# Nanobody variants against a Haladaptatus halobacterial output domain-containing protein

Target, a halobacterial output domain-containing protein from unclassified Haladaptatus: MSQDSDGHGPILNEANHGDGRISETVIDAITEVVEDSSTEIEPLYESIDPDALEDLFDRRPGKDVPTRVEFRHEEFSIAVEENGRVVIYDAR

Starting nanobody binder, numbered sequentially along its chain: DVQLQESGGGSVQAGGSLTLSCTASGLIGSGNNMGWYRQAPGKERELIATITPYDDAIYKDSVQGRFIITRDNTGDNTKSTVTLQMNRLKPEDTAVYYCNTWEARTGRKTWGQGTRVTVSS

Modelled complex:
């Protein structure tokens, strides 16, 4: 579970992408964190190829799905987990 | 236009190591992902490692801890070299390995010609 022993800042939001696109879930979760719409957030594709992210988490039978991946986007660290969980951390 | 130059590969006994290299030139801007895919006989091509513009390395579990992706850019961001250090190789790693770039500003994907890696038991 989210403990500071992982070297992250606090969890700012969580979501589950289910059968949807991971990149959309990530952006929605960040948008919820940045409640003030005057804050500029770069598009996610500036930090990761969104198709590569989908390819990594191909859940068809027999596919190797990572247990967890992490990448940075601006002041956030983003984790995507095998079970569909998306976590937004403060990475300042 | 982005141009890729791949090198490395070959045959090695199980437990051995190989280093693949890929230099992309003609890149536009700094928001580029690079990665490695592989295609084993009878299998679909799969992404095994990618590196973000922030130098976050992301791996499939089957290679996590054995393969290391690193990236070195020249000073003007028009040329980037990605390296895949492959350690503790297994026969299951036998495949054609493809370097890939993705340019954020254009949406363009560019693929290398493929580099054969054979791991014998």
């Amino acid at each position: 579970m989210s403990q500071d022993s992982d070297g992250h800042g606090p969890i700012l939001n969580e979501a589950n992408h289910g059968d949807g696109r991971i990149s959309e879930t990530v952006i929605d979760a960040i948008t919820e964190v940045v409640e003030d719409s005057s804050t500029e957030i770069e598009p996610l594709y500036e930090s990761i190829d969104p198709d590569a992210l989908e390819d990594l988490f191909d859940r068809r039978p027999g596919k190797d799905v990572p247990t967890r991946v992490e990448f940075r986007h601006e002041e956030f660290s983003i984790a995507v987990e095998e079970n569909g969980r998306v976590v937004i951390y403060d990475a300042r | 236009d982005v141009q890729l130059q791949e090198s490395g590969g070959g045959s090695v006994q199980a437990g051995g190591s190989l280093t693949l290299s890929c230099t992309a030139s003609g890149l536009i801007g700094s928001g580029n992902n690079m990665g490695w895919y592989r295609q084993a006989p009878g299998k679909e091509r799969e992404l095994i490692a990618t590196i973000t513009p922030y130098d976050d390395a992301i791996y499939k579990d089957s290679v996590q801890g054995r393969f290391i992706i690193t990236r070195d850019n020249t000073g003007d961001n028009t040329k980037s070299t990605v390296t895949l250090q492959m350690n503790r190789l297994k026969p299951e790693d036998t495949a054609v390995y493809y370097c890939n770039t993705w340019e954020a500003r254009t949406g363009r994907k560019t693929w290398g010609q493929g580099t054969r890696v054979t791991v014998s038991s």

All structures and binding outcomes here are computed predictions, not measurements.

## T to W at position 52, W to K at position 102

With these binder mutations, the target is predicted to find a far looser partner. Originally, binder T52 (CDR2) rests against target I48, and binder W102 (CDR3) covers target Y45, D49 and P50. The variant has no reliable pose, so crowding at 52 and loss of the ring at 102 are only possible explanations.

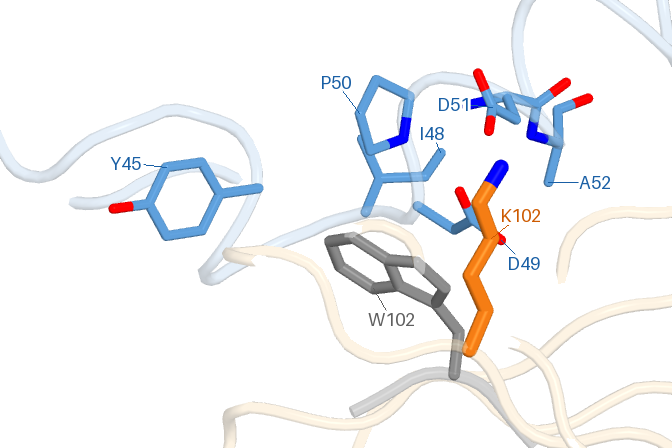
W to K at binder position 102, overlaid on the earlier pose near target Y45, D49 and P50, with the old side chain gray, the new one orange and target residues blue. Throughout, dashed lines are the polar contacts of just the one model drawn; the text goes by what most predictions agree on, which may be fewer bonds.

## P to I at position 53, D to G at position 56

Provided both CDR2 mutations are present, the binder's predicted hold loosens. Binder I53 keeps proline's contact with target S47 and adds E46. Glycine, however, gives up everything binder D56 supplies: packing on the target strand at F71 and R72, a hydrogen bond to the R72 backbone and a salt bridge to its side chain. That loss is the likelier cause.

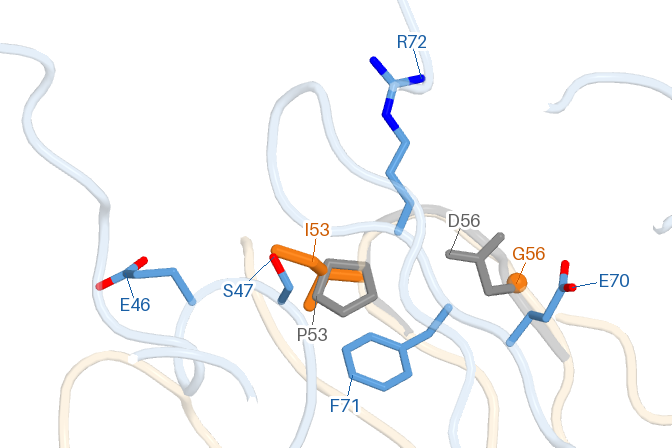
P to I at position 53 and D to G at position 56, near target E46, S47, F71 and R72.

## D to K at position 56, Y to R at position 59

For predicted binding, this CDR2 pair is very harmful, and no dependable pose emerges. Lysine replaces the binder's acidic partner for target R72 with a like charge, which plausibly repels it. Binder Y59 only grazes target P66 and V69 beforehand, so its share is unclear.

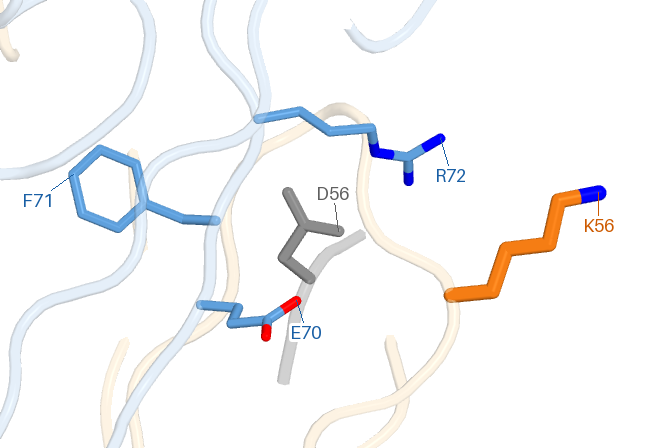
D to K at position 56, overlaid on the earlier pose near target E70, F71 and R72.

## N to Y at position 33, I to E at position 58

The predicted verdict is strongly destabilizing for binding, with no trustworthy pose. Binder N33 (CDR1) originally touches target I48 and D49, hydrogen-bonding to the D49 backbone, and tyrosine may be too large there. Binder I58 (CDR2) sits on target L56, V69 and F71, a hydrophobic patch where burying glutamate is probably costly.

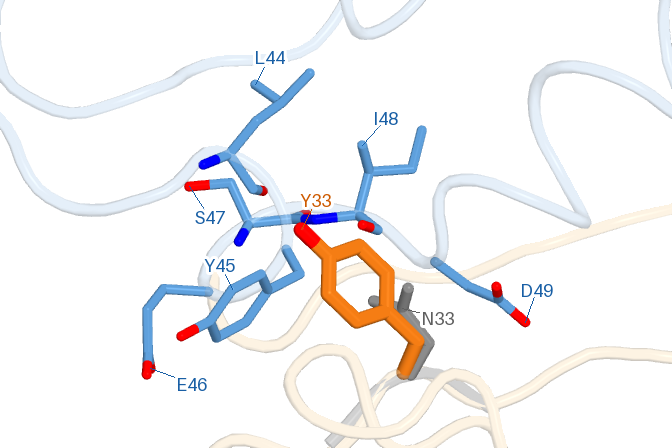
N to Y at position 33, overlaid on the earlier pose near target I48 and D49.

## G to I at position 31, W to F at position 102

Once these mutations are introduced, the predicted interaction strengthens, and this variant becomes the best design so far. Binder F102 covers target Y45, D49 and P50 with a smaller ring. In CDR1, binder G31 only brushes target Y45 and E46, and I31 makes no lasting contact, but neighboring N32 gains a hydrogen bond to the target E46 backbone. Binder T52 and Y54 lose some contacts, and neither mutation can be credited alone.

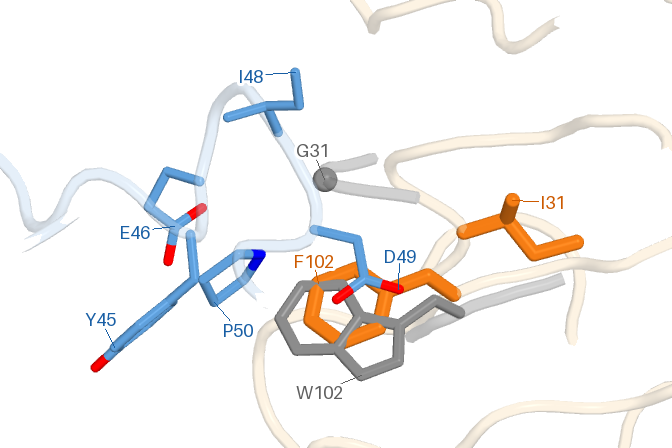
W to F at position 102 and G to I at position 31, near target Y45, E46, D49 and P50.

## Y to W at position 54, D to Q at position 56

Relative to the best design so far, modelled binding moves downward. Binder Y54 (CDR2) lies against target R72 and hydrogen-bonds to the E74 backbone, whereas W54 merely skims target S47 and R72. Binder Q56 keeps the bond to the target R72 backbone but has no negative charge. Either change could contribute.

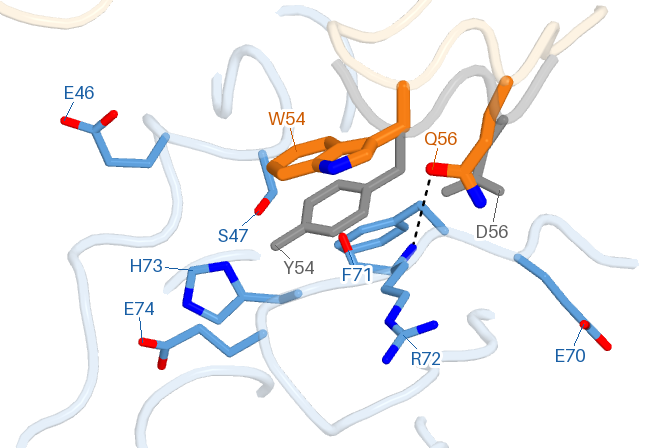
Y to W at position 54 and D to Q at position 56, near target S47, F71, R72 and E74.

## Y to F at position 54, F to M at position 102

If this pair is engineered in, the target is expected to find a looser partner. Lacking the hydroxyl, binder F54 still touches target R72 but loses the E74 bond. Binder M102 retains phenylalanine's contacts, though a flexible chain may fit them less well. Framework D61 of the binder also lets go of target P66 and T67.

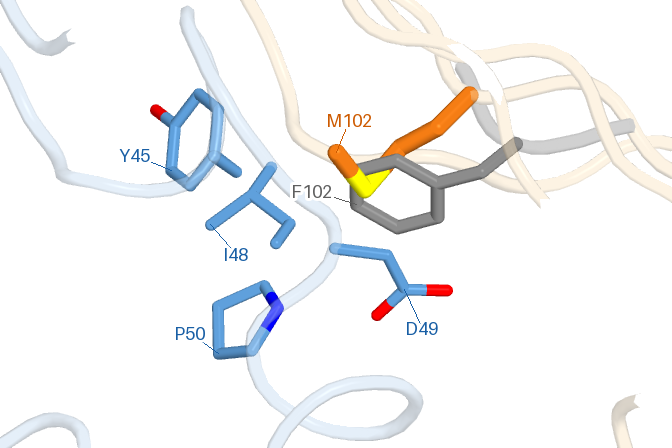
F to M at position 102, near target Y45, D49 and P50.

## Y to N at position 59, F to L at position 102

With both mutations present, the predicted hold loosens sharply. Binder L102 reaches target Y45 and D49 but misses P50, and N59 loses tyrosine's faint target contacts. Binder N32 and Y54 also lose hydrogen bonds, and A104 leaves target Y45, suggesting a wider disturbance.

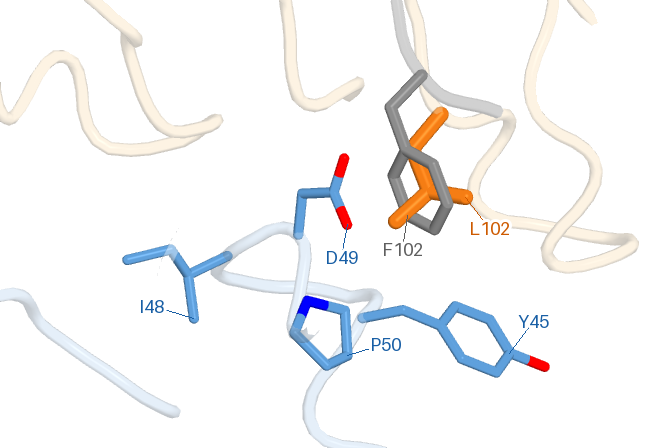
F to L at position 102, near target Y45, D49 and P50.

## D to K at position 56, F to I at position 102

These mutations are very harmful to computed binding and leave no credible pose. Binder K56 again puts positive charge where target R72 would be, while I102 removes the ring that covers target Y45 and P50. Both may matter.

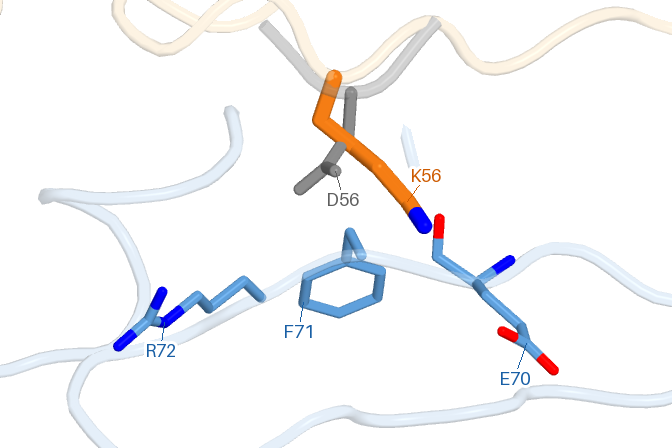
D to K at position 56, overlaid on the earlier pose near target E70, F71 and R72.

## N to T at position 33, K to R at position 109

The predicted verdict is roughly neutral for binding, and the pair is not carried forward. Binder T33 preserves the hydrogen bond to the target D49 backbone, packing on D49 instead of I48. In CDR3, binder R109 forms the same salt bridges to target D49 and D51 as lysine, suggesting that either positive side chain serves.

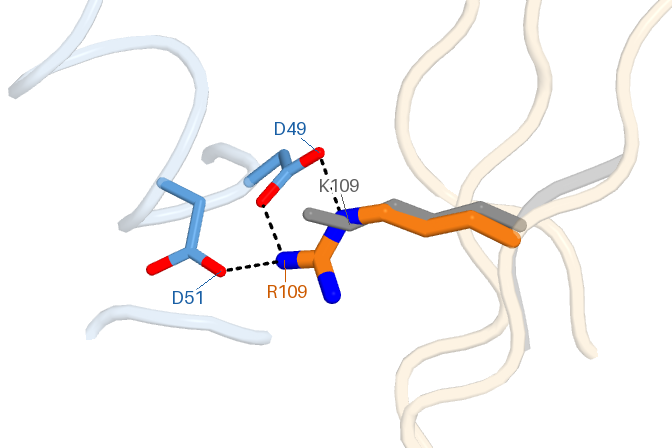
K to R at position 109, near target D49 and D51.

## Y to L at position 54, G to R at position 107

Once this pair is introduced, the modelled interaction strengthens, giving a new best design so far. Binder L54 stays against target R72 and trades the E74 bond for one from its own backbone to R72. Binder R107 (CDR3) reaches target Y45, where glycine has no lasting contact. Binder D56 also recovers its salt bridge to target R72, absent in the preceding best design. Either mutation, or both, may drive the gain.

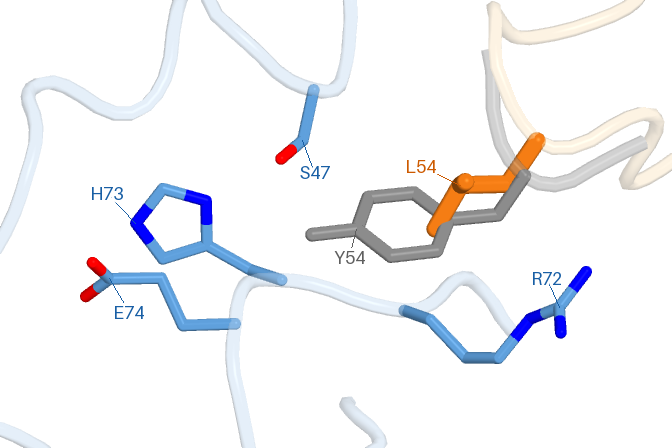
Y to L at position 54, near target R72, H73 and E74.

## L to E at position 54, A to K at position 104

Per the model, binding moves downward from the best design so far. Binder E54 keeps the backbone bond to target R72 but no longer packs against it. Binder K104 (CDR3) gains a salt bridge to target E46 while losing alanine's contact with Y45. The new charge pairing apparently does not repay the lost packing.

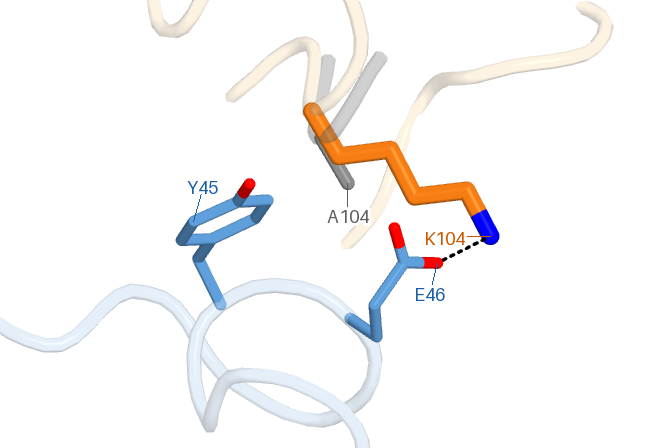
A to K at position 104, near target Y45 and E46.

## N to S at position 33, I to L at position 58

With these mutations, the target is predicted to find a tighter partner, and both join the best design so far. Binder L58 meets target L56, V69 and F71 just as isoleucine does, while S33 loses the bond to target D49 and hardly touches I48 or D49. Binder E44 also loses its salt bridge to target K63. The contacts do not explain the gain, though leucine's shape may fit the patch better.

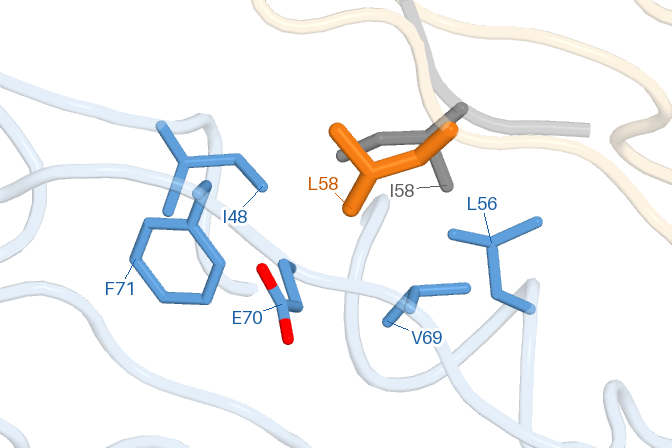
I to L at position 58, near target L56, V69 and F71.

## L to V at position 54, Y to D at position 59

Provided both are present, the expected hold loosens. Binder V54 keeps leucine's packing and backbone bond to target R72, and D59, like tyrosine, only grazes target L56, P66 and V69. These nearly unchanged contacts leave the decline unexplained.

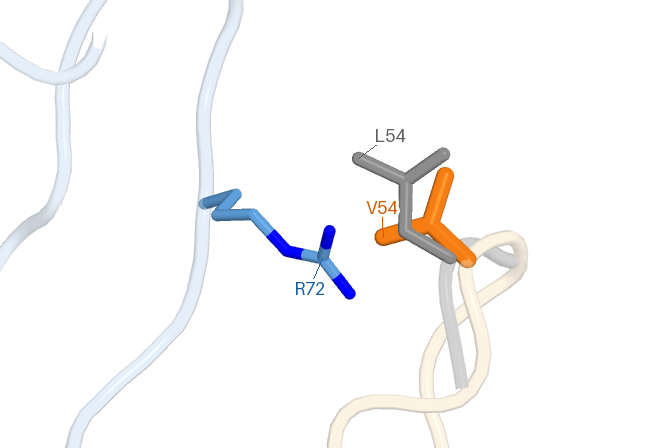
L to V at position 54, near target R72.

## L to G at position 54, Y to Q at position 59

For predicted binding, this pair is harmful. Binder G54 loses steady contact with target R72, and binder D56 loses its salt bridge to that residue, perhaps because glycine loosens CDR2. Binder Q59 remains as peripheral as tyrosine.

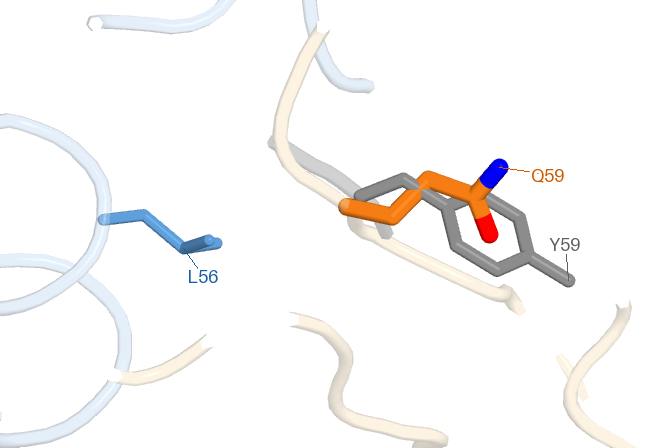
Y to Q at position 59, near target L56.

## D to W at position 56, F to R at position 102

The computed verdict is strongly destabilizing for binding. Binder W56 spreads over target E70, F71 and R72 but loses aspartate's hydrogen bond and salt bridge. Binder R102 gains salt bridges to target D49 and D51 yet leaves Y45 and P50, while binder K109 loses its bridge to target D49. The new contacts seem to be poor substitutes.

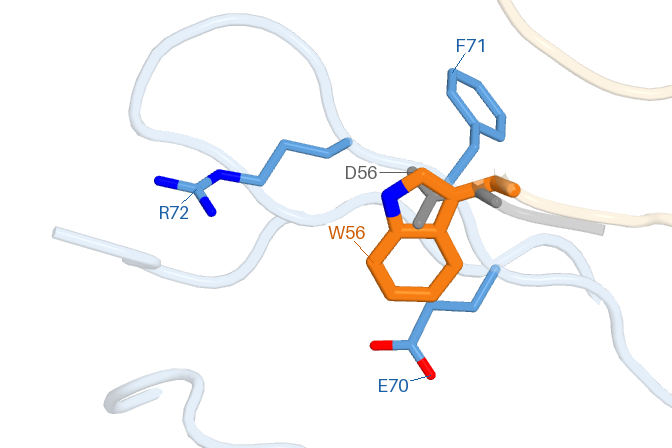
D to W at position 56, near target E70, F71 and R72.

## The final design and what the target wants

The best design overall carries I31, S33, L54, L58, F102 and R107, and is predicted to bind far better than the start, with a confidently modelled interface.

Final sequence: DVQLQESGGGSVQAGGSLTLSCTASGLIGSINSMGWYRQAPGKERELIATITPLDDALYKDSVQGRFIITRDNTGDNTKSTVTLQMNRLKPEDTAVYYCNTFEARTRRKTWGQGTRVTVSS

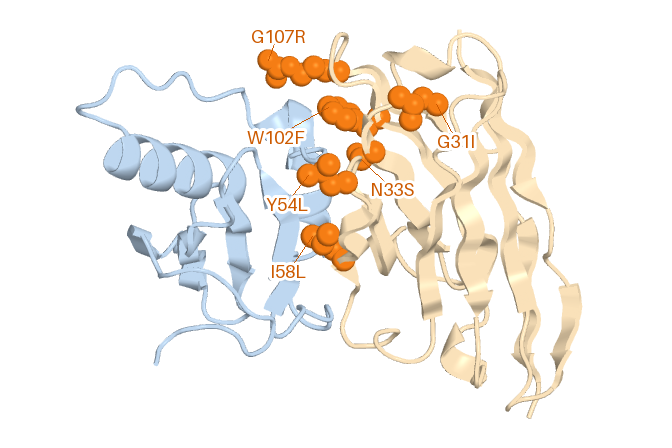
The final complex, with the target pale blue, the binder pale orange and side chains that differ from the start as orange spheres.

Because the mutations come in pairs, preferences at single positions are inferences. In the binder's CDR2, the predictions favor aspartate at 56 and leucine at 54 against target R72, and a hydrophobic side chain at 58 against target L56, V69 and F71. In CDR3, they favor an aromatic ring at 102 over target Y45 and P50, and a positive side chain at 109 for target D49 and D51. Binder A104 and R107 add contact with target Y45.

The binder's framework, never mutated here, carries the rest: Y37 hydrogen-bonds to target D55, E44 pairs with target R60, L47 lies on the target helix at A52 and L56, and positions 60 to 62 hold the target loop at D64 to T67.

The predictions favor keeping binder position 33 small and retaining Y59, since every variant replacing it fares worse despite its faint contacts. They disfavor removing the acid at 56, placing charge at 58 or 102, and trading packing for extra salt bridges.